How does a small helical protein grip a surface made mostly of β-strands and loops, where nonpolar side chains lie among polar groups? It must cover the nonpolar ones closely without leaving the polar ones stripped of water and short of a partner. The target here is a bacterial CENP-V/GFA domain-containing protein, and the binder is a 92-residue minibinder. All the structures and binding effects below are predicted by computer; none has been measured in a laboratory.

Target sequence: MPQKYIGSCHCGAVAFETELDTASCITCNCSMCGRAGTVLSFVPENAFHLQKGADELTDYLFHKEHIHHVFCQTCGIKPFAYAKGENGETTYAVNLRCLENLDIDSLTPQKVDGKSY

Starting binder: DKKELLKRARSWYDLYMEYLERAMKAADKGEDPEDAMFFFIIAMAAFKQFKKLLKAAKKKGKLTKELRKLARSAEKMRRKFRRFRRKRRRRD

Predicted complex (target, then binder):
Amino acid sequence: MPQKYIGSCHCGAVAFETELDTASCITCNCSMCGRAGTVLSFVPENAFHLQKGADELTDYLFHKEHIHHVFCQTCGIKPFAYAKGENGETTYAVNLRCLENLDIDSLTPQKVDGKSY
Amino acid sequence: DKKELLKRARSWYDLYMEYLERAMKAADKGEDPEDAMFFFIIAMAAFKQFKKLLKAAKKKGKLTKELRKLARSAEKMRRKFRRFRRKRRRRD
């Protein structure tokens, strides 16, 4: 069942609320995900609320495609990424390592082989 | 409640359908493979959640005609994706 979480970067400049089910999480061996070390869950726009730090994010527009990989400009942590759908609705990829009160080591992420896609 | 189940399931279904199609289009056009892969991951995550809701609905006797219609359509898209991957199978 989805639960509410508070998440942030390390320095606290970027903070958000989300509602998600941690049982549905993944890791990916693609270049970006592998280097960032993220454990991801995906949520629709209405389940993600950026509370603080919209102006504290650096947006790495890799190849200027549709995926916004954002990082805290102060501490370098990647709290989430997002993509805009064709209908204008945003989907968020939440880095579960940034969530409060979540034992990340208790999770069994699905390992996705993005290199073989 | 059947209405809430349908609303949640439709949300995941819509995400799956959009992003699987976007993944195939991006790969077919030779766009950045990391974007195509990220679209695919979104679609996979959405499909997993959609199936979880269908299983829960079936257990509770709430597997409505509307939910079954979504399930058939999602399976049709999954077969389309399998054919897409076969065509793109690396021979190079």

The binder faces the target mainly with helices 1 and 2. Each step mutates the best binder so far, called the parent, and is judged against it.

What happens to predicted binding if we make Asp35Arg/Met44Ile?

Result: It gets weaker. In the parent, these helix 2 residues rest against the target's Ile67 and Val112, respectively. The variant cannot be placed on the target with confidence, so there are no new contacts to compare. Either the charge reversal or the β-branched isoleucine could be responsible. Neither is kept.

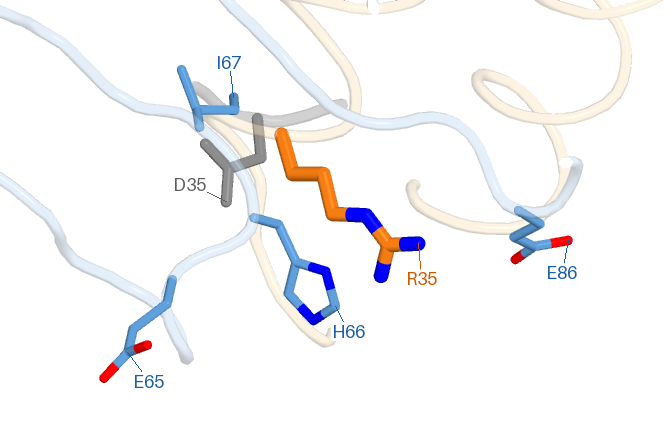
Asp35Arg beside the target's Glu65, His66, Ile67 and Glu86, with the old side chain gray, the new one orange and target residues blue. Here and below, any dashes link polar atoms that lie close in one sampled model; the text goes by what most predictions agree on, which may be fewer bonds.

A quick check on Arg8Trp/Phe40Tyr: predicted gain, loss or wash?

Result: A wash, so the parent stays. Arg8, in helix 1, only grazes the target's Pro2, whereas tryptophan covers Pro2, Glu19, Pro44 and Ala47. In helix 2, either ring at position 40 meets the target's Tyr117. Meanwhile the binder's Phe38 loses the target's Leu40 and Ala93, which may offset the added contact.

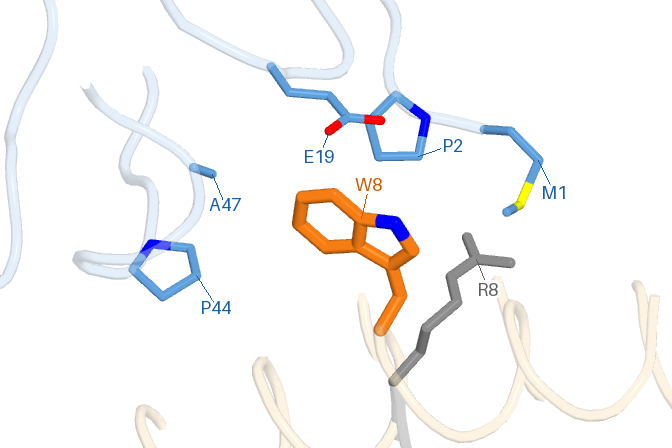
Arg8Trp with the target's Met1, Pro2, Glu19, Pro44 and Ala47.

How does Ala45Met stack up against the parent in predicted binding?

Result: Roughly level, and it is not adopted. Ala45, in helix 2, touches the target's Phe42. Methionine keeps that contact and reaches the target's Ser24, but the binder's Gln49 stops leaning on that serine. One contact seems simply to replace another.

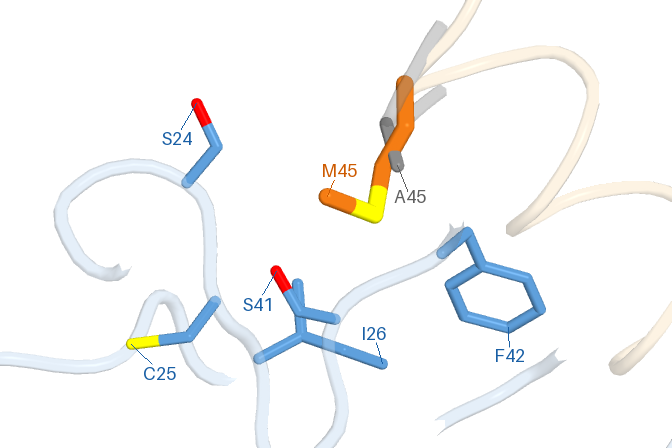
Ala45Met with the target's Ser24, Cys25, Ile26, Ser41 and Phe42.

Is Arg8Ser bad news for predicted binding?

Result: Neither bad nor good, and Arg8 stays. Serine gives up the faint touch on the target's Pro2 and finds no lasting partner. Hydrogen bonds appear elsewhere, from the binder's Asp32 to the target's His63 and from the binder's Ala36 backbone to Tyr117, without evident benefit.

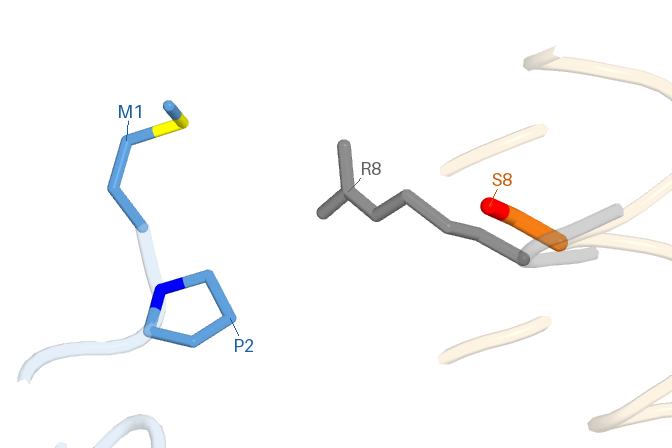
Arg8Ser with the target's Met1 and Pro2.

What does Tyr19Val/Asp35Asn do to predicted binding?

Result: It gets much weaker, and the pair is dropped. In the parent, Tyr19 of helix 1 lies on the target's Ala83, and Asp35 on its Ile67. No reliable bound arrangement emerges for the variant. Valine removes a broad ring and asparagine removes a negative charge, but this step cannot separate their effects.

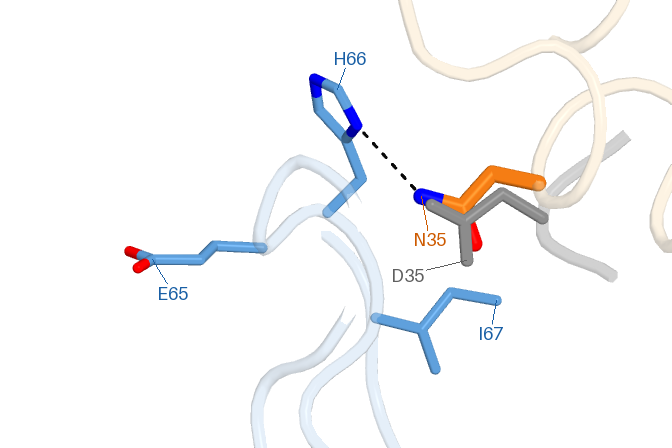
Asp35Asn with the target's Glu65, His66 and Ile67.

Is Leu15Met a predicted gain, loss or wash?

Result: A gain, and this variant becomes the parent. Leu15, in helix 1, contacts the target's Thr91. Methionine holds Thr91 and also reaches Pro44, which the binder's Trp12 now touches too. A longer, unbranched nonpolar chain probably spans this patch better, although the binder's Gln49 again eases away from the target's Ser24.

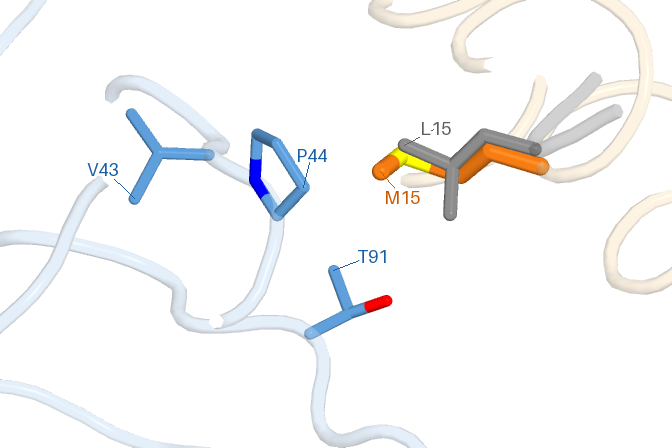
Leu15Met with the target's Val43, Pro44 and Thr91.

Where does Phe38Thr stand against the parent in predicted binding?

Result: Behind it, so Phe38 stays. From helix 2, the ring fills a largely nonpolar hollow formed by the target's Leu40, Phe42, Ile67, His69 and Ala93. Threonine retains only Ile67. A small side chain bearing a hydroxyl is probably a poor match for these greasy surroundings.

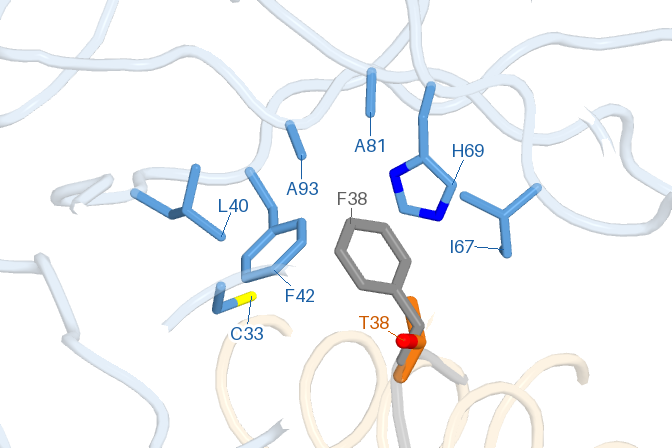
Phe38Thr with the target's Cys33, Leu40, Phe42, Ile67, His69, Ala81 and Ala93.

Does Tyr19Trp spell trouble for predicted binding?

Result: No, it is good news, and the mutation joins Met15 in the parent. Tyrosine here touches the target's Ala83 and Thr91. Tryptophan extends across Lys84 and Gly85 as well and hydrogen-bonds to Thr91. A wide, flat ring with an NH donor plausibly suits a strand where alanine and glycine leave the backbone exposed. Nearby, the binder's Lys25 gains a salt bridge to the target's Glu86, while the binder's Arg22 loses its hydrogen bond to the Lys84 backbone.

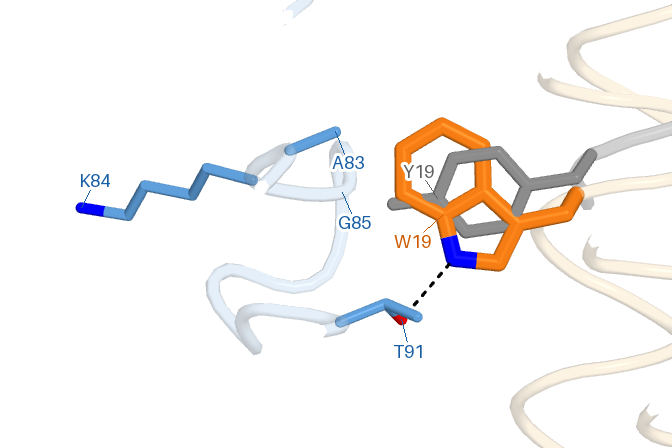
Tyr19Trp with the target's Ala83, Lys84, Gly85 and Thr91.

What becomes of predicted binding with Glu18Phe?

Result: It weakens, and Glu18 is retained. This helix 1 glutamate lies along the target's Gly85, Glu86 and Asn87 and hydrogen-bonds to the Glu86 backbone. Phenylalanine still touches Gly85 and Asn87 but cannot make that bond. The bond seems worth more than relief from having two negative charges close together, though the binder's Met37 also loses the target's Cys28 and Tyr117.

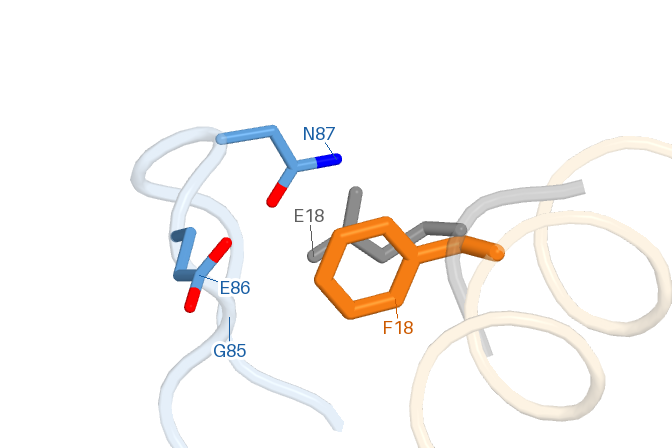
Glu18Phe with the target's Gly85, Glu86 and Asn87.

Gain, loss or wash: what is predicted for Glu34Thr?

Result: A loss, so the parent stands. Glu34, near the start of helix 2, hydrogen-bonds to both the backbone and the side chain of the target's Ser31. Threonine loses both bonds and merely brushes Cys30. It is polar too, but apparently too short to reach.

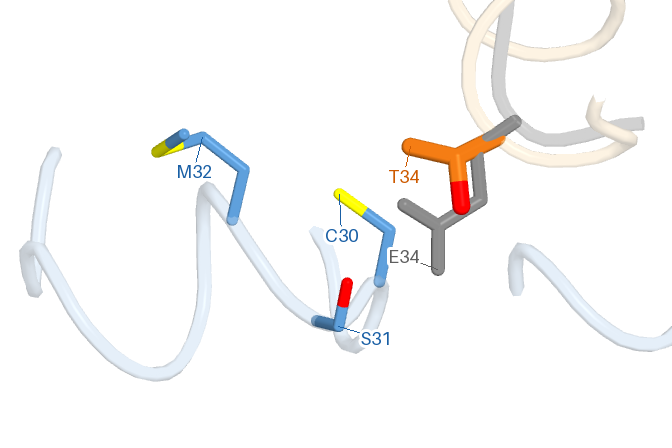
Glu34Thr with the target's Cys30, Ser31 and Met32.

How does Phe38Leu compare with the parent in predicted binding?

Result: About level, and it is not carried forward. Phe38 now contacts the target's Phe42, Ile67 and Ala93, while leucine keeps only Ile67. Threonine, in an earlier parent, keeps that same contact yet falls behind, so the contacts alone do not explain the difference. Leucine's greater nonpolar bulk may be enough for this hollow.

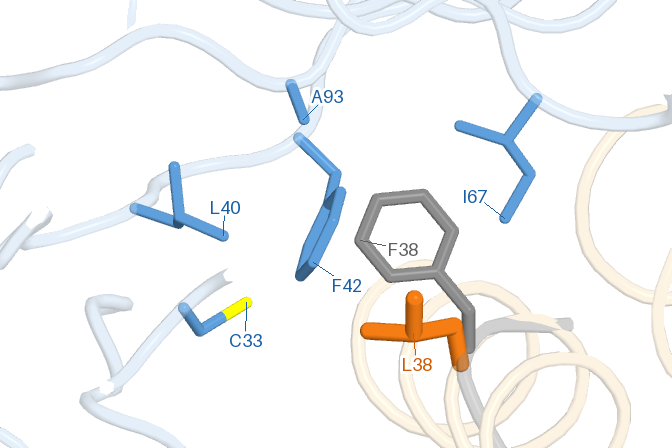
Phe38Leu with the target's Cys33, Leu40, Phe42, Ile67 and Ala93.

Is Ala36Tyr unwelcome news for predicted binding?

Result: It is neither welcome nor unwelcome, and Ala36 stays. Neither side chain at this helix 2 position holds a stable contact with the target. Around it, contacts are traded: the target's Tyr117, for example, loses the binder's Met37 and gains its Met44.

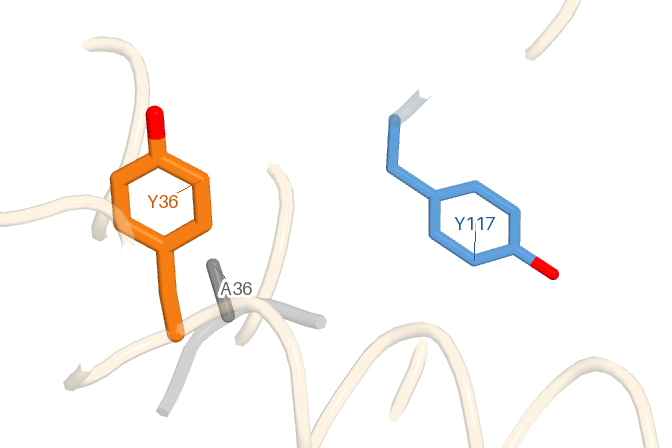
Ala36Tyr with the target's Tyr117.

What happens to predicted binding if we go with Arg85Val?

Result: Very little, and the parent is unchanged. Position 85 lies in helix 3, where neither arginine nor valine engages the target consistently. Removing a charge that has no partner across the interface would be expected to matter little.

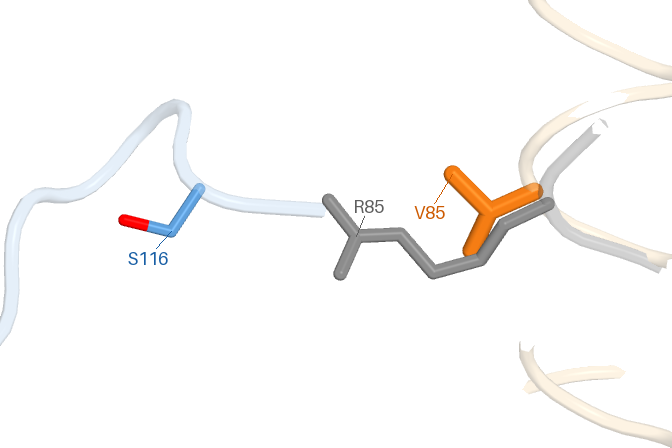
Arg85Val with the target's Ser116.

A quick check on Arg8Met: predicted gain, loss or wash?

Result: A wash, so it is set aside. Methionine, like arginine, just skims the target's Pro2. With charged, small polar, aromatic and aliphatic side chains all giving similar outcomes, this edge position seems to have little say.

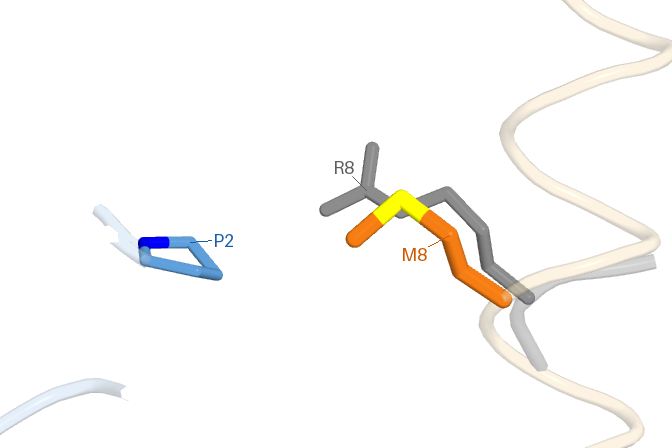
Arg8Met with the target's Pro2.

How does Gln49His measure up to the parent in predicted binding?

Result: Roughly even, and Gln49 stays. This helix 2 glutamine hydrogen-bonds to the target's Ser24, whereas histidine only rests against it. The binder's Glu34 also loses its bond to the side chain of the target's Ser31. Neither bond appears essential, perhaps because water can substitute at the rim of an interface.

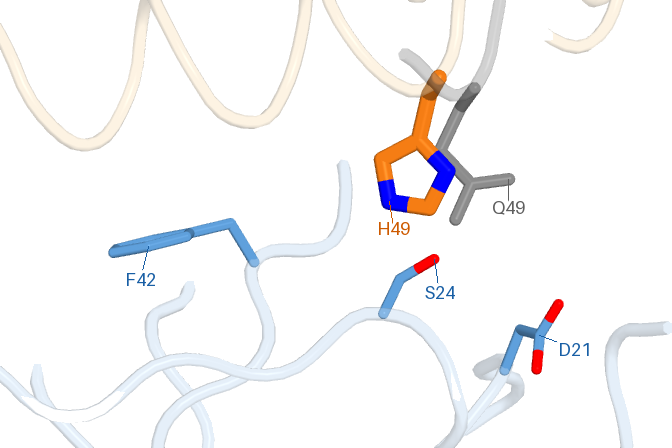
Gln49His with the target's Asp21, Ser24 and Phe42.

Is Phe39Ile bad news for predicted binding?

Result: Yes, very bad, and it is rejected. Phe39, in helix 2, lies against the target's His66 and Ile67. Isoleucine keeps His66 but loses Ile67, and the salt bridge from the binder's Lys25 to the target's Glu86 disappears. Both side chains are nonpolar, so the reach and flat face of the ring are probably what count.

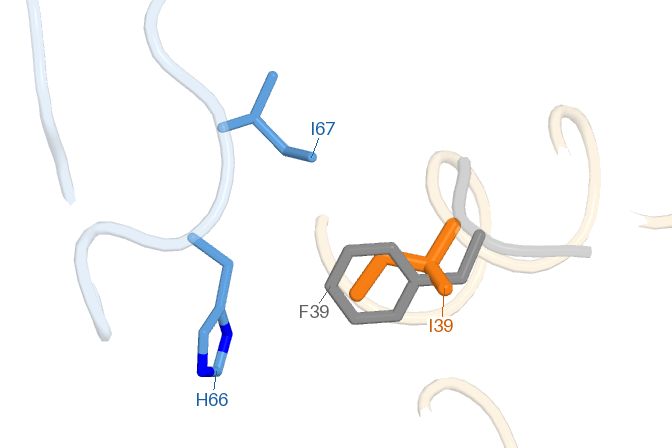
Phe39Ile with the target's His66 and Ile67.

What does Trp19Leu do to predicted binding?

Result: It gets far weaker, so Trp19 remains. Tryptophan covers the target's Ala83, Lys84, Gly85 and Thr91 and hydrogen-bonds to the last. With leucine, the model no longer settles on a trustworthy complex. This single mutation suggests that an aliphatic chain cannot replace the ring, consistent with the earlier Val19 double mutant.

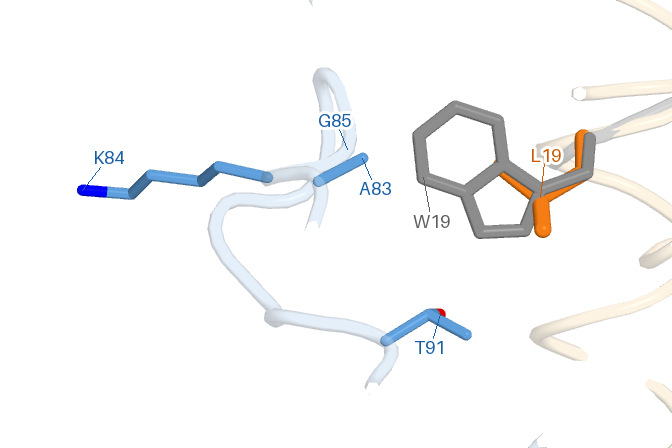
Trp19Leu, with the variant laid onto the parent's pose, beside the target's Ala83, Lys84, Gly85 and Thr91.

Is Ile42Ala/Arg89Lys a predicted gain, loss or wash?

Result: A gain, and both mutations are kept. The binder's Ile42, in helix 2, touches the target's Phe42 and Thr91; alanine touches only Phe42. Position 89, in helix 3, has no persistent target contact before or after. The contacts do not explain the gain. Alanine may ease crowding or favor the helix, but neither mutation is tested alone, so the credit belongs to the pair.

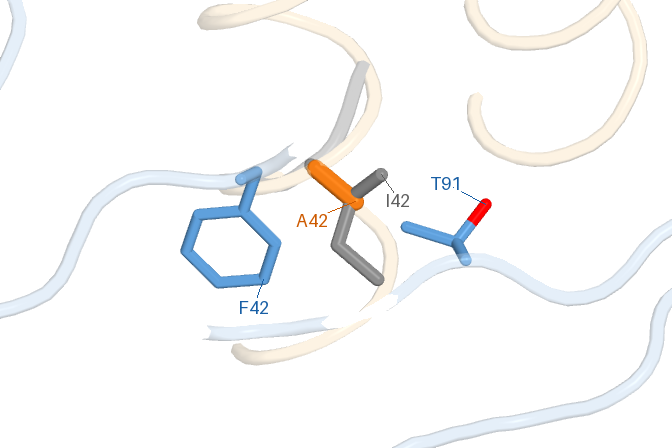
Ile42Ala with the target's Phe42 and Thr91.

The best design overall is Leu15Met/Tyr19Trp/Ile42Ala/Arg89Lys. It is predicted to bind far better than the starting binder, and its interface is modelled with confidence.

Final binder: DKKELLKRARSWYDMYMEWLERAMKAADKGEDPEDAMFFFIAAMAAFKQFKKLLKAAKKKGKLTKELRKLARSAEKMRRKFRRFRRKRKRRD

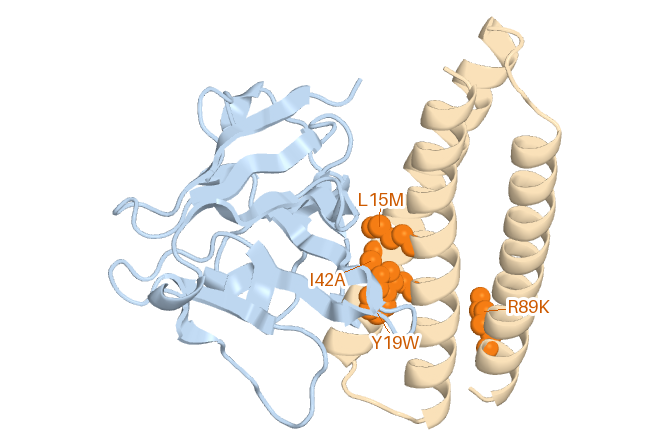
The final complex, with the target pale blue, the binder pale orange and the side chains that differ from the start as orange spheres.

What, then, does this target want from a binder? On helix 1, the predictions favor a broad aromatic ring at position 19, with tryptophan the best tried, lying over the target's Ala83 to Gly85 and hydrogen-bonding to Thr91. They favor flexible, nonpolar methionine at 15, reaching from the target's Pro44 to Thr91. On helix 2, they favor phenylalanine at 39 against the target's Ile67, and a sizeable nonpolar residue, phenylalanine or leucine, at 38. Alanine at 42, facing the target's Phe42, is favored only as tested, together with Lys89. Around this core, the binder's Glu18 and Glu34 supply hydrogen bonds to the backbone of the target's Glu86 and Ser31, respectively.

The binder's Met37 and Ile41 also cover the target's Cys28 and its neighbors, but their importance is untested. Positions 8, 36, 45, 49 and 85 tolerate the substitutions tried without predicted benefit, as does tyrosine at 40 alongside Trp8. The predictions argue against aliphatic replacements for the rings at 19 and 39, a small polar residue at 38, and side chains at 18 or 34 that cannot make those backbone hydrogen bonds. Changing Asp35 also calls for caution, although both variants that do so carry a second mutation.